Designing an antibody Fv against a putative quinol monooxygenase

The target is a putative quinol monooxygenase from Micrococcales: MYSVWVTLQVIAERETHFREAIAANAAASITDEPGCLSFDVIELDPEKLVFAFYERYASPEAFHEAHRQTPHYCEWRKAVETDVVPGSQVVTTGNLWLQK

The site is a largely helical surface with adjoining loops, mixing acidic, basic and nonpolar patches.

The binder starts as this pair of heavy and light variable domains: VH: EVQLQQSGAELVRPGASVKLSCKASGYNFKKYLMHWVKQTPVHGLEWIGAIETKRGKTVYNQKFKGKATLTADISSTTAYMELRSLTSEDSAVYFCISRSLESEKRYWGQGTTLTVSS VL: DIVMTQSPSSLAVSAGEKVTLSCKSSQSLLSLFNEPIYLAWYQQKPGLSPTLLIYWNGKRASGVPDRFTGSGSGTDFTLTITSVQAEDLAVYYCKQNDFPNTFGGGTKLEIK

In silico complex, binder last:
């Protein structure tokens, strides 16, 4: 089990397009990738438009070799270029060590 | 056993179109991406693009937009690449590559030789 | 697009020798923290399709002998073959995984 935590800040005038783009990426990831186990989009600061994504994958390869090579991920990366404050996106990954 | 069977060699005239096929067996076709690659002696391997076989979503190398069109048919477990407005520069070996949507696994077809000649 | 440049274009060695193949990228492939470097090496034997040797710059694909080692960082990457075997006669390609995916021009290895 491999966890992915993403944080980013959205450009205010791009919010509607961003919400559509991440909803599409999350939906396609869950529907089309057997290795994507969950994909939660979280509002950390609704006023500053700071979001987090909590994603879970079956393995590191399911994220790094499979998810990142999909056409829907490519479309998501294009949306990041237009909708996300440059330099604000941080991706942190780890293996599940303990689950209660 | 995973197998990708590509269509046979093609000899075509400049200006024509050709549709190359890649038949998959031995795995769940809609759980894999299909990539396509061009090989020539001069340029080596060039990535053309990929298709999600389940829903048909594509990504292309900009160099091949307008030249190549990728499609897939779930019922026949076959991916296709159509090449339009052929020139001698399109003469190459073309490979299909099945990539897992959950791991690092990938499988190459045997290649199809396309010759574009007057 | 990220241009991948391989050197040498070809070489010939005797069985049992060590070889080092170079691959350079036009942009840094450096990943931050716990992200891997998305660089792969492929082997194409005469008349056959390419096969994956190395992914993430240093991880051997299943069934690949441990004489094949990938290394490097930033823009400079190497594939090392310790004690070359006759069956290693092939063209070797590096590839980076960003969009568009791009390959190096290949290095042809011959065994004397």
């Amino acid at each position: 089990m491999y966890s992915v935590w993403v944080t980013l800040q959205v450009i205010a005038e791009r919010e509607t397009h961003f919400r559509e783009a991440i909803a599409a990426n999350a939906a396609a990831s869950i529907t089309d990738e057997p290795g994507c186990l969950s994909f939660d989009v979280i509002e950390l600061d609704p006023e500053k438009l700071v979001f987090a994504f909590y994603e879970r994958y079956a393995s590191p390869e399911a994220f790094h070799e499979a998810h990142r090579q999909t056409p829907h991920y490519c479309e998501w990366r294009k949306a990041v270029e237009t909708d996300v404050v440059p330099g604000s996106q941080v991706v942190t990954t780890g293996n599940l060590w303990l689950q209660k | 056993e995973v197998q990708l069977q590509q269509s046979g060699a093609e000899l075509v005239r400049p200006g024509a179109s050709v549709k190359l096929s890649c038949k998959a067996s031995g795995y769940n076709f809609k759980k894999y991406l299909m990539h396509w690659v061009k090989q020539t002696p001069v340029h080596g391997l060039e990535w053309i693009g990929a298709i999600e076989t389940k829903r048909g979503k594509t990504v292309y190398n900009q160099k091949f937009k307008g030249k190549a069109t990728l499609t897939a048919d779930i019922s026949s477990t076959t991916a296709y690449m159509e090449l339009r407005s052929l020139t001698s520069e399109d003469s190459a070996v073309y490979f299909c590559i099945s990539r897992s949507l959950e791991s690092e696994k990938r499988y190459w077809g045997q290649g199809t030789t396309l010759t574009v000649s007057s | 697009d990220i241009v991948m440049t391989q050197s040498p274009s070809s070489l010939a060695v005797s069985a049992g020798e060590k070889v080092t193949l170079s691959c350079k990228s036009s942009q840094s492939l450096l990943s931050l923290f716990n992200e891997p470097i998305y660089l792969a090496w492929y082997q194409q034997k005469p008349g056959l399709s390419p096969t994956l040797l190395i992914y993430w710059n240093g991880k051997r694909a299943s069934g690949v002998p441990d004489r094949f080692t990938g290394s490097g960082s930033g823009t400079d990457f190497t594939l090392t073959i310790t004690s070359v075997q006759a069956e290693d006669l092939a063209v070797y390609y590096c590839k980076q995984n960003d969009f568009p995916n791009t390959f190096g021009g290949g290095t042809k290895l011959e065994i004397k």

Numbering is sequential along each chain. Binder residues are marked heavy or light, and all others are the target's. Every structure and binding effect here is computed, not measured in a laboratory.

What are heavy Lys57 to Val, heavy Arg99 to Asn, heavy Leu101 to Arg and light Asn34 to His likely to do to binding? Likely diminish it greatly. No reliable complex emerges. Heavy Arg99 can no longer form its salt bridge with Glu65, a plausible cost, though any of the mutations could be responsible.

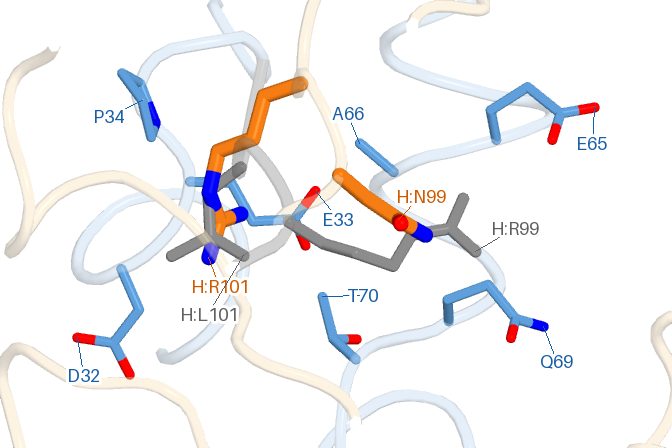
Heavy Leu101 to Arg and heavy Arg99 to Asn near Pro34 and Glu65, with old side chains gray, new ones orange and target residues blue. Only one of the repeated predictions is pictured each time, with dashes for its possible hydrogen bonds; the text follows the consensus of the predictions, so the two can differ.

Do heavy Thr58 to Ser, heavy Glu102 to Gln, light Pro36 to Val and light Asp98 to Pro help or hurt? They are predicted to hurt badly, leaving the binder's placement uncertain. Proline cannot replace the charge pairing of light Asp98 with Arg77, and it may also distort CDR-L3.

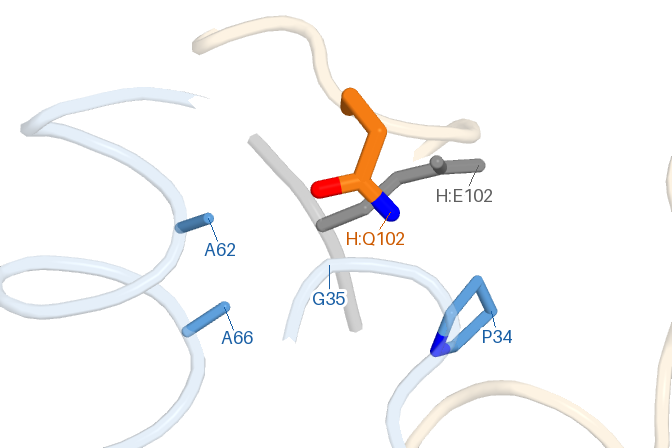
Heavy Glu102 to Gln, overlaid on the incumbent's pose near Pro34.

Would you expect light Glu35 to Ile to destabilise the complex? No, the complex is likely stabilised. Glutamate at this CDR-L1 position only grazes His64 and Val91, whereas isoleucine settles against both, suggesting that the patch suits a nonpolar side chain. Heavy Lys57 also gains a salt bridge with Glu75. This design replaces the start as the incumbent, the best so far and the basis for further mutations.

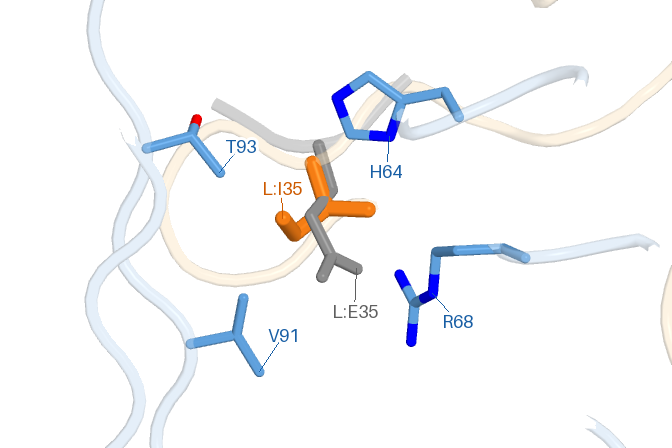
Light Glu35 to Ile beside His64 and Val91.

Does the heavy Glu104 to Gly design bind more tightly than the incumbent? No; predicted binding is weaker. This CDR-H3 glutamate lies against Glu61 and Glu65, while glycine hardly reaches the target. Lost packing, or a looser loop, seems to outweigh relief from charge repulsion.

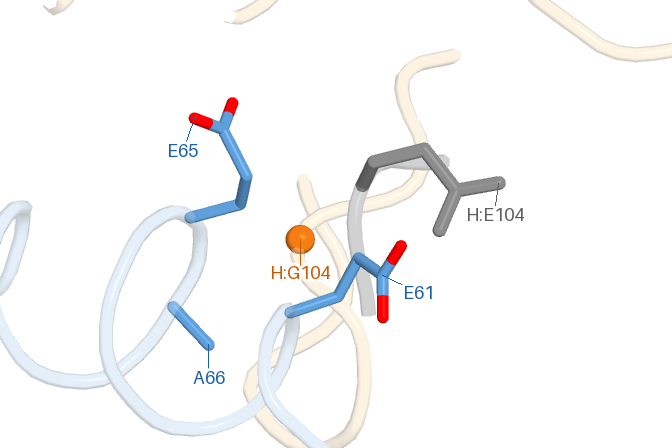
Heavy Glu104 to Gly near Glu61 and Glu65.

Any binding penalty from heavy Leu33 to Phe, heavy Lys54 to Asp, heavy Val59 to Ile and heavy Arg106 to Asn? Yes, a large predicted penalty, with no dependable pose. In the incumbent, heavy Lys54 pairs with Asp32 and heavy Arg106 with Glu65. Reversing one charge and removing the other probably suits these acids poorly.

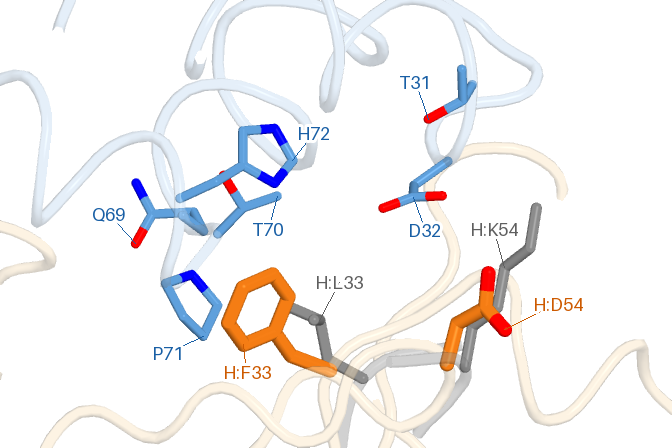
Heavy Leu33 to Phe and heavy Lys54 to Asp, overlaid on the incumbent's pose near Asp32 and Pro71.

How are heavy Glu52 to Asp, heavy Thr58 to Ala, heavy Glu102 to Tyr and light Asn101 to Leu likely to affect binding? They likely weaken it sharply. The shorter heavy Asp52 loses the hydrogen bonds to His72 yet stays near the like charge of Asp32. Heavy Tyr102 maintains contact with Pro34, but the whole binder shifts, making blame hard to assign.

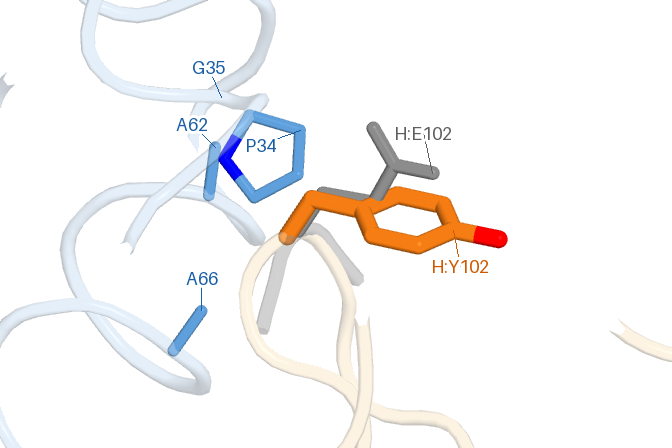
Heavy Glu102 to Tyr near Pro34 and Gly35.

Do heavy Leu33 to Asn, heavy Glu52 to Ile, heavy Ser100 to Lys and light Phe99 to Ile help or hurt? They hurt predicted binding severely. Heavy Asn33 trades packing against Thr70 and Pro71 for a hydrogen bond to the Gln69 backbone. Heavy Ile52 covers that pair but cannot bond to His72, light Ile99 loses Gln69, and heavy Lys100 merely brushes Ala66.

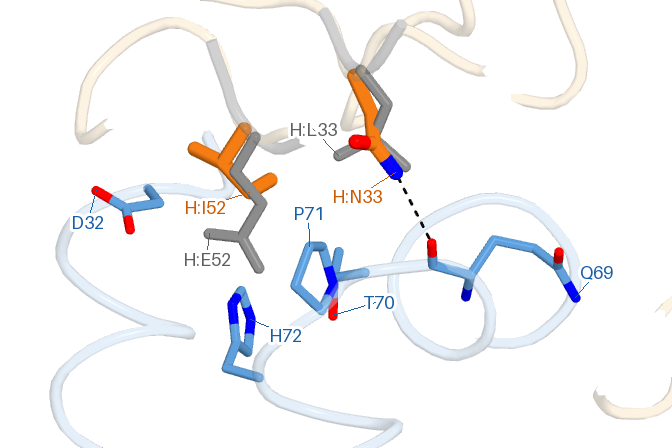
Heavy Glu52 to Ile and heavy Leu33 to Asn around Gln69, Pro71 and His72.

Would you expect heavy Lys54 to Arg, heavy Glu102 to Asn, light Tyr38 to Asn and light Asp98 to Trp to destabilise the complex? Yes, it is likely much less stable, and cannot be modelled convincingly. Possible causes include removing the light Tyr38 ring from His64 and Arg68, and the acid that pairs with Arg77.

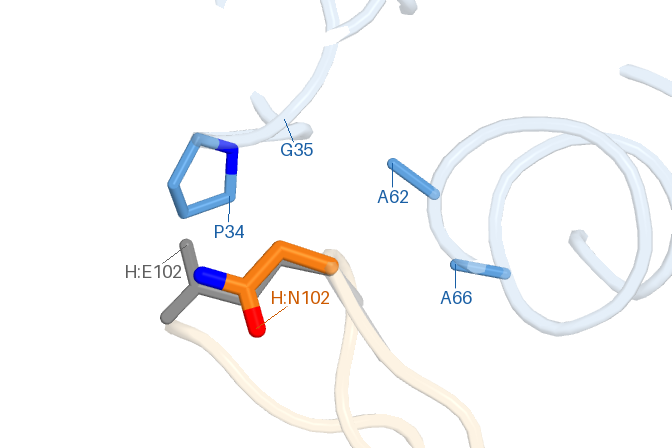
Heavy Glu102 to Asn near Pro34 and Ala66.

Does the light Phe99 to Leu design bind more tightly than the incumbent? No; binding is expected to weaken. The CDR-L3 ring spans Gln69 and Cys74. Leucine keeps Gln69 and adds a backbone hydrogen bond to Arg77, but loses Cys74, so the ring's reach appears to matter.

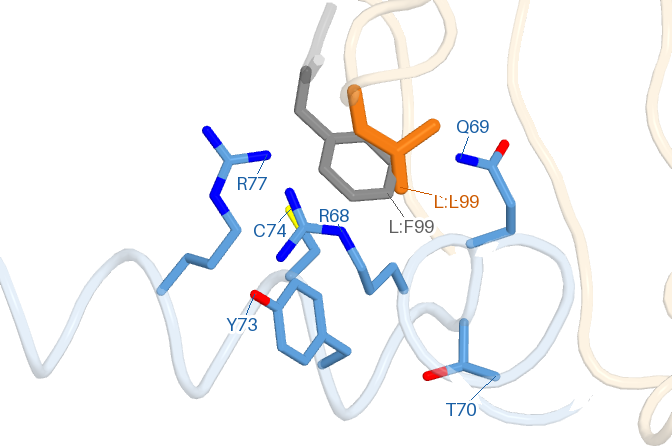
Light Phe99 to Leu among Gln69, Cys74 and Arg77.

Any binding penalty from heavy Arg99 to Leu, heavy Glu104 to Gly, light Ser31 to Asp and light Tyr38 to Leu? None; the prediction is a bonus. Light Asp31 forms salt bridges with Arg68 and Arg77, where serine has no lasting contact. Light Leu38 gives up hydrogen bonds but rests against His64 and Glu65, and heavy Leu99 exchanges the Glu65 salt bridge for contact with Gln69. The new charge pairs may offset the glycine that is unfavorable alone, though no mutation can claim sole credit. All four enter the incumbent.

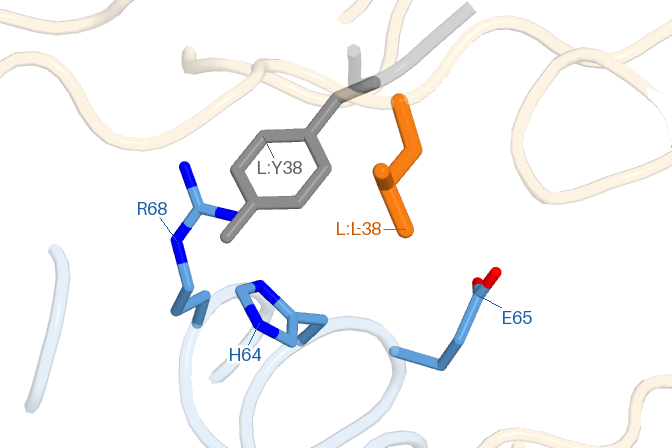
Light Tyr38 to Leu beside His64, Glu65 and Arg68.

What's light Asn101 to Gln likely to do to binding? Likely diminish it. The longer amide gains a hydrogen bond to Gln69, but light Asp31 and light Leu32 both lose Arg77. The new bond apparently fails to repay the disruption elsewhere.

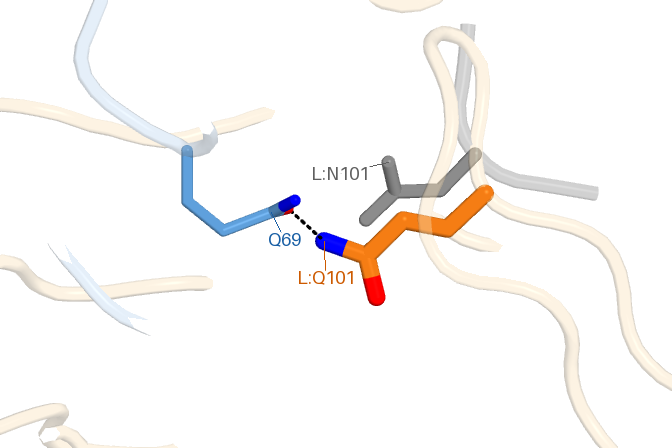
Light Asn101 to Gln beside Gln69.

Does light Leu32 to Glu help or hurt? Neither, by prediction, so the incumbent stays. Leucine lies against Arg77 and Val80. Glutamate instead forms a salt bridge with Arg77 while light Asp31 loses its own, which looks like an even exchange.

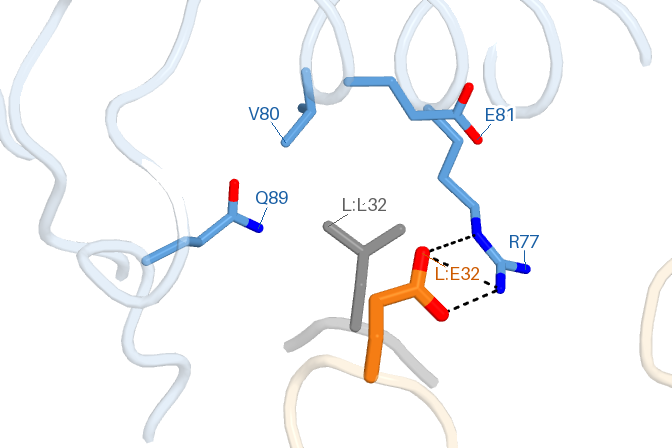
Light Leu32 to Glu near Arg77 and Val80.

Would you expect heavy Lys31 to Met, heavy Ser100 to Leu, heavy Leu101 to Val and light Asn97 to Ser to destabilise the complex? Yes, it is likely strongly destabilised. Heavy Met31 retains Pro34, heavy Leu100 has no stable partner, and heavy Val101 gains Glu61, Glu65 and Ala66. Light Ser97, however, surrenders packing and a backbone hydrogen bond with Gln69, which may contribute.

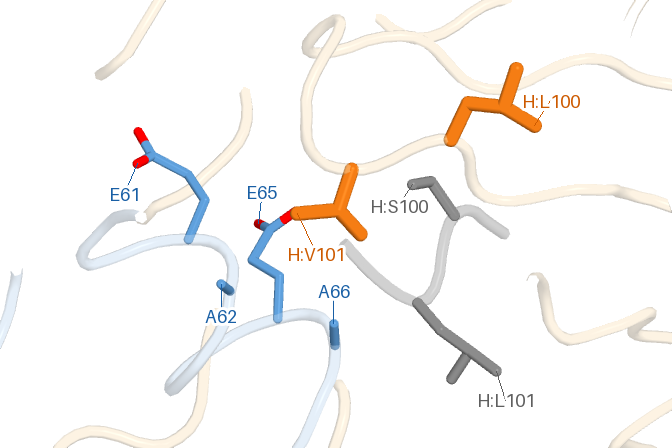
Heavy Leu101 to Val and heavy Ser100 to Leu near Glu65 and Ala66, with the incumbent overlaid on the new pose.

Does the heavy Glu52 to Leu design bind more tightly than the incumbent? No, predicted binding is essentially unchanged, and the mutation is dropped. Leucine meets Asp32 and Pro71 but forfeits the hydrogen bonds to His72. Ending the repulsion with Asp32 may balance that loss.

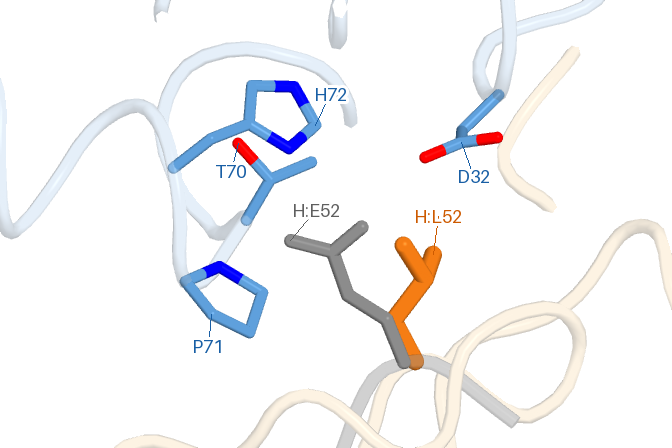
Heavy Glu52 to Leu among Asp32, Pro71 and His72.

Any binding penalty from heavy Leu33 to Gln, heavy Glu102 to Arg, light Phe99 to Leu and light Asn101 to Gln? Yes, a steep one is predicted, despite new hydrogen bonds from heavy Gln33 and heavy Arg102 to the backbones of Gln69 and Pro34, respectively. Both light mutations are unfavorable singly, and light Asp31 again loses Arg77.

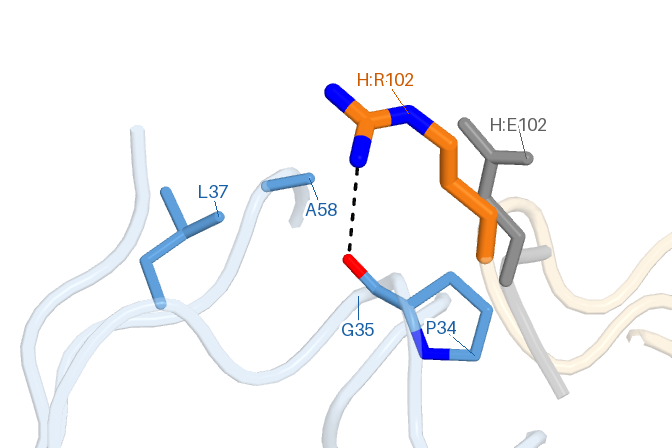
Heavy Glu102 to Arg near Pro34, Gly35 and Ala58.

What are heavy Lys31 to Asp, heavy Glu52 to Ala, heavy Leu99 to Gln and heavy Glu102 to Arg likely to do to binding? Likely enhance it, and all four are kept. Heavy Ala52 loses His72 but retains Pro71 without placing an acid near Asp32. Heavy Gln99 swaps contact with Gln69 for a hydrogen bond to the Glu65 backbone, while heavy Asp31 and heavy Arg102 still meet Pro34. Less repulsion and the new bond may explain the gain, but their effects cannot be separated.

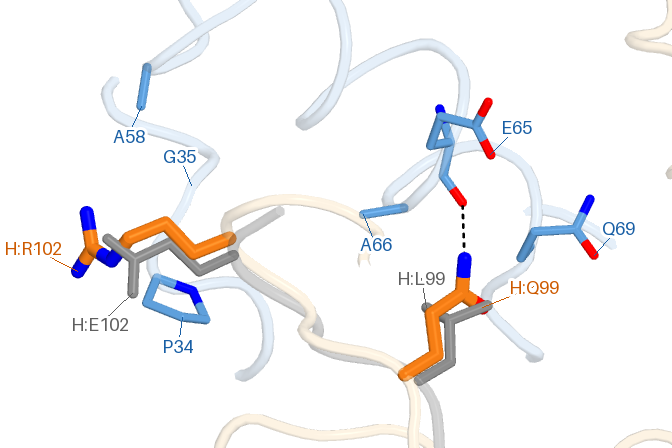
Heavy Glu102 to Arg and heavy Leu99 to Gln near Pro34, Glu65 and Gln69.

This last design is the best overall, with a confidently modelled interface and far better predicted binding than the start: VH: EVQLQQSGAELVRPGASVKLSCKASGYNFKDYLMHWVKQTPVHGLEWIGAIATKRGKTVYNQKFKGKATLTADISSTTAYMELRSLTSEDSAVYFCISQSLRSGKRYWGQGTTLTVSS VL: DIVMTQSPSSLAVSAGEKVTLSCKSSQSLLDLFNIPILLAWYQQKPGLSPTLLIYWNGKRASGVPDRFTGSGSGTDFTLTITSVQAEDLAVYYCKQNDFPNTFGGGTKLEIK

It carries heavy Asp31, Ala52, Gln99, Arg102 and Gly104, together with light Asp31, Ile35 and Leu38.

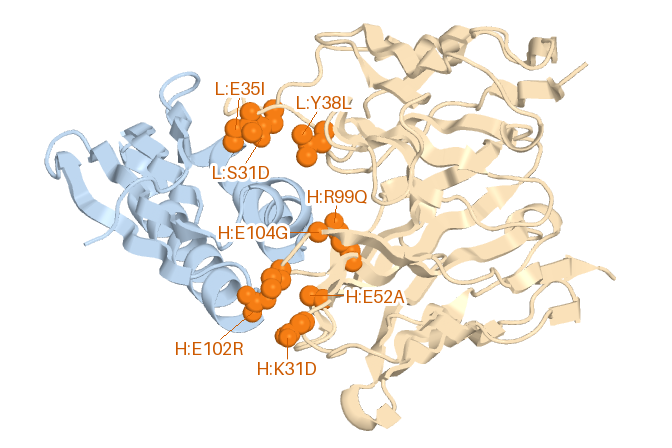
The final complex, with the target pale blue, the binder pale orange and side chains that differ from the start as orange spheres.

Against this target, the predictions most directly favor nonpolar light Ile35 beside Val91 and aromatic light Phe99 across Gln69 and Cys74. Grouped mutations also suggest matching charges: acids at light 31 and light 98 facing Arg68 and Arg77, and bases in CDR-H2 and at heavy 106 facing Asp32 and Glu65. Light Trp56 against the helix around His64, and heavy Leu33 and light Asn97 at Gln69, also support the modelled interface. Heavy 52 can be nonpolar, and heavy 99 need not be charged in the favored combinations.

The predictions disfavor removing those charge partners, shrinking light Phe99, lengthening light Asn101, or trimming heavy Glu104 to glycine on its own. An added hydrogen bond or salt bridge appears worthwhile only when it outweighs the contacts it displaces.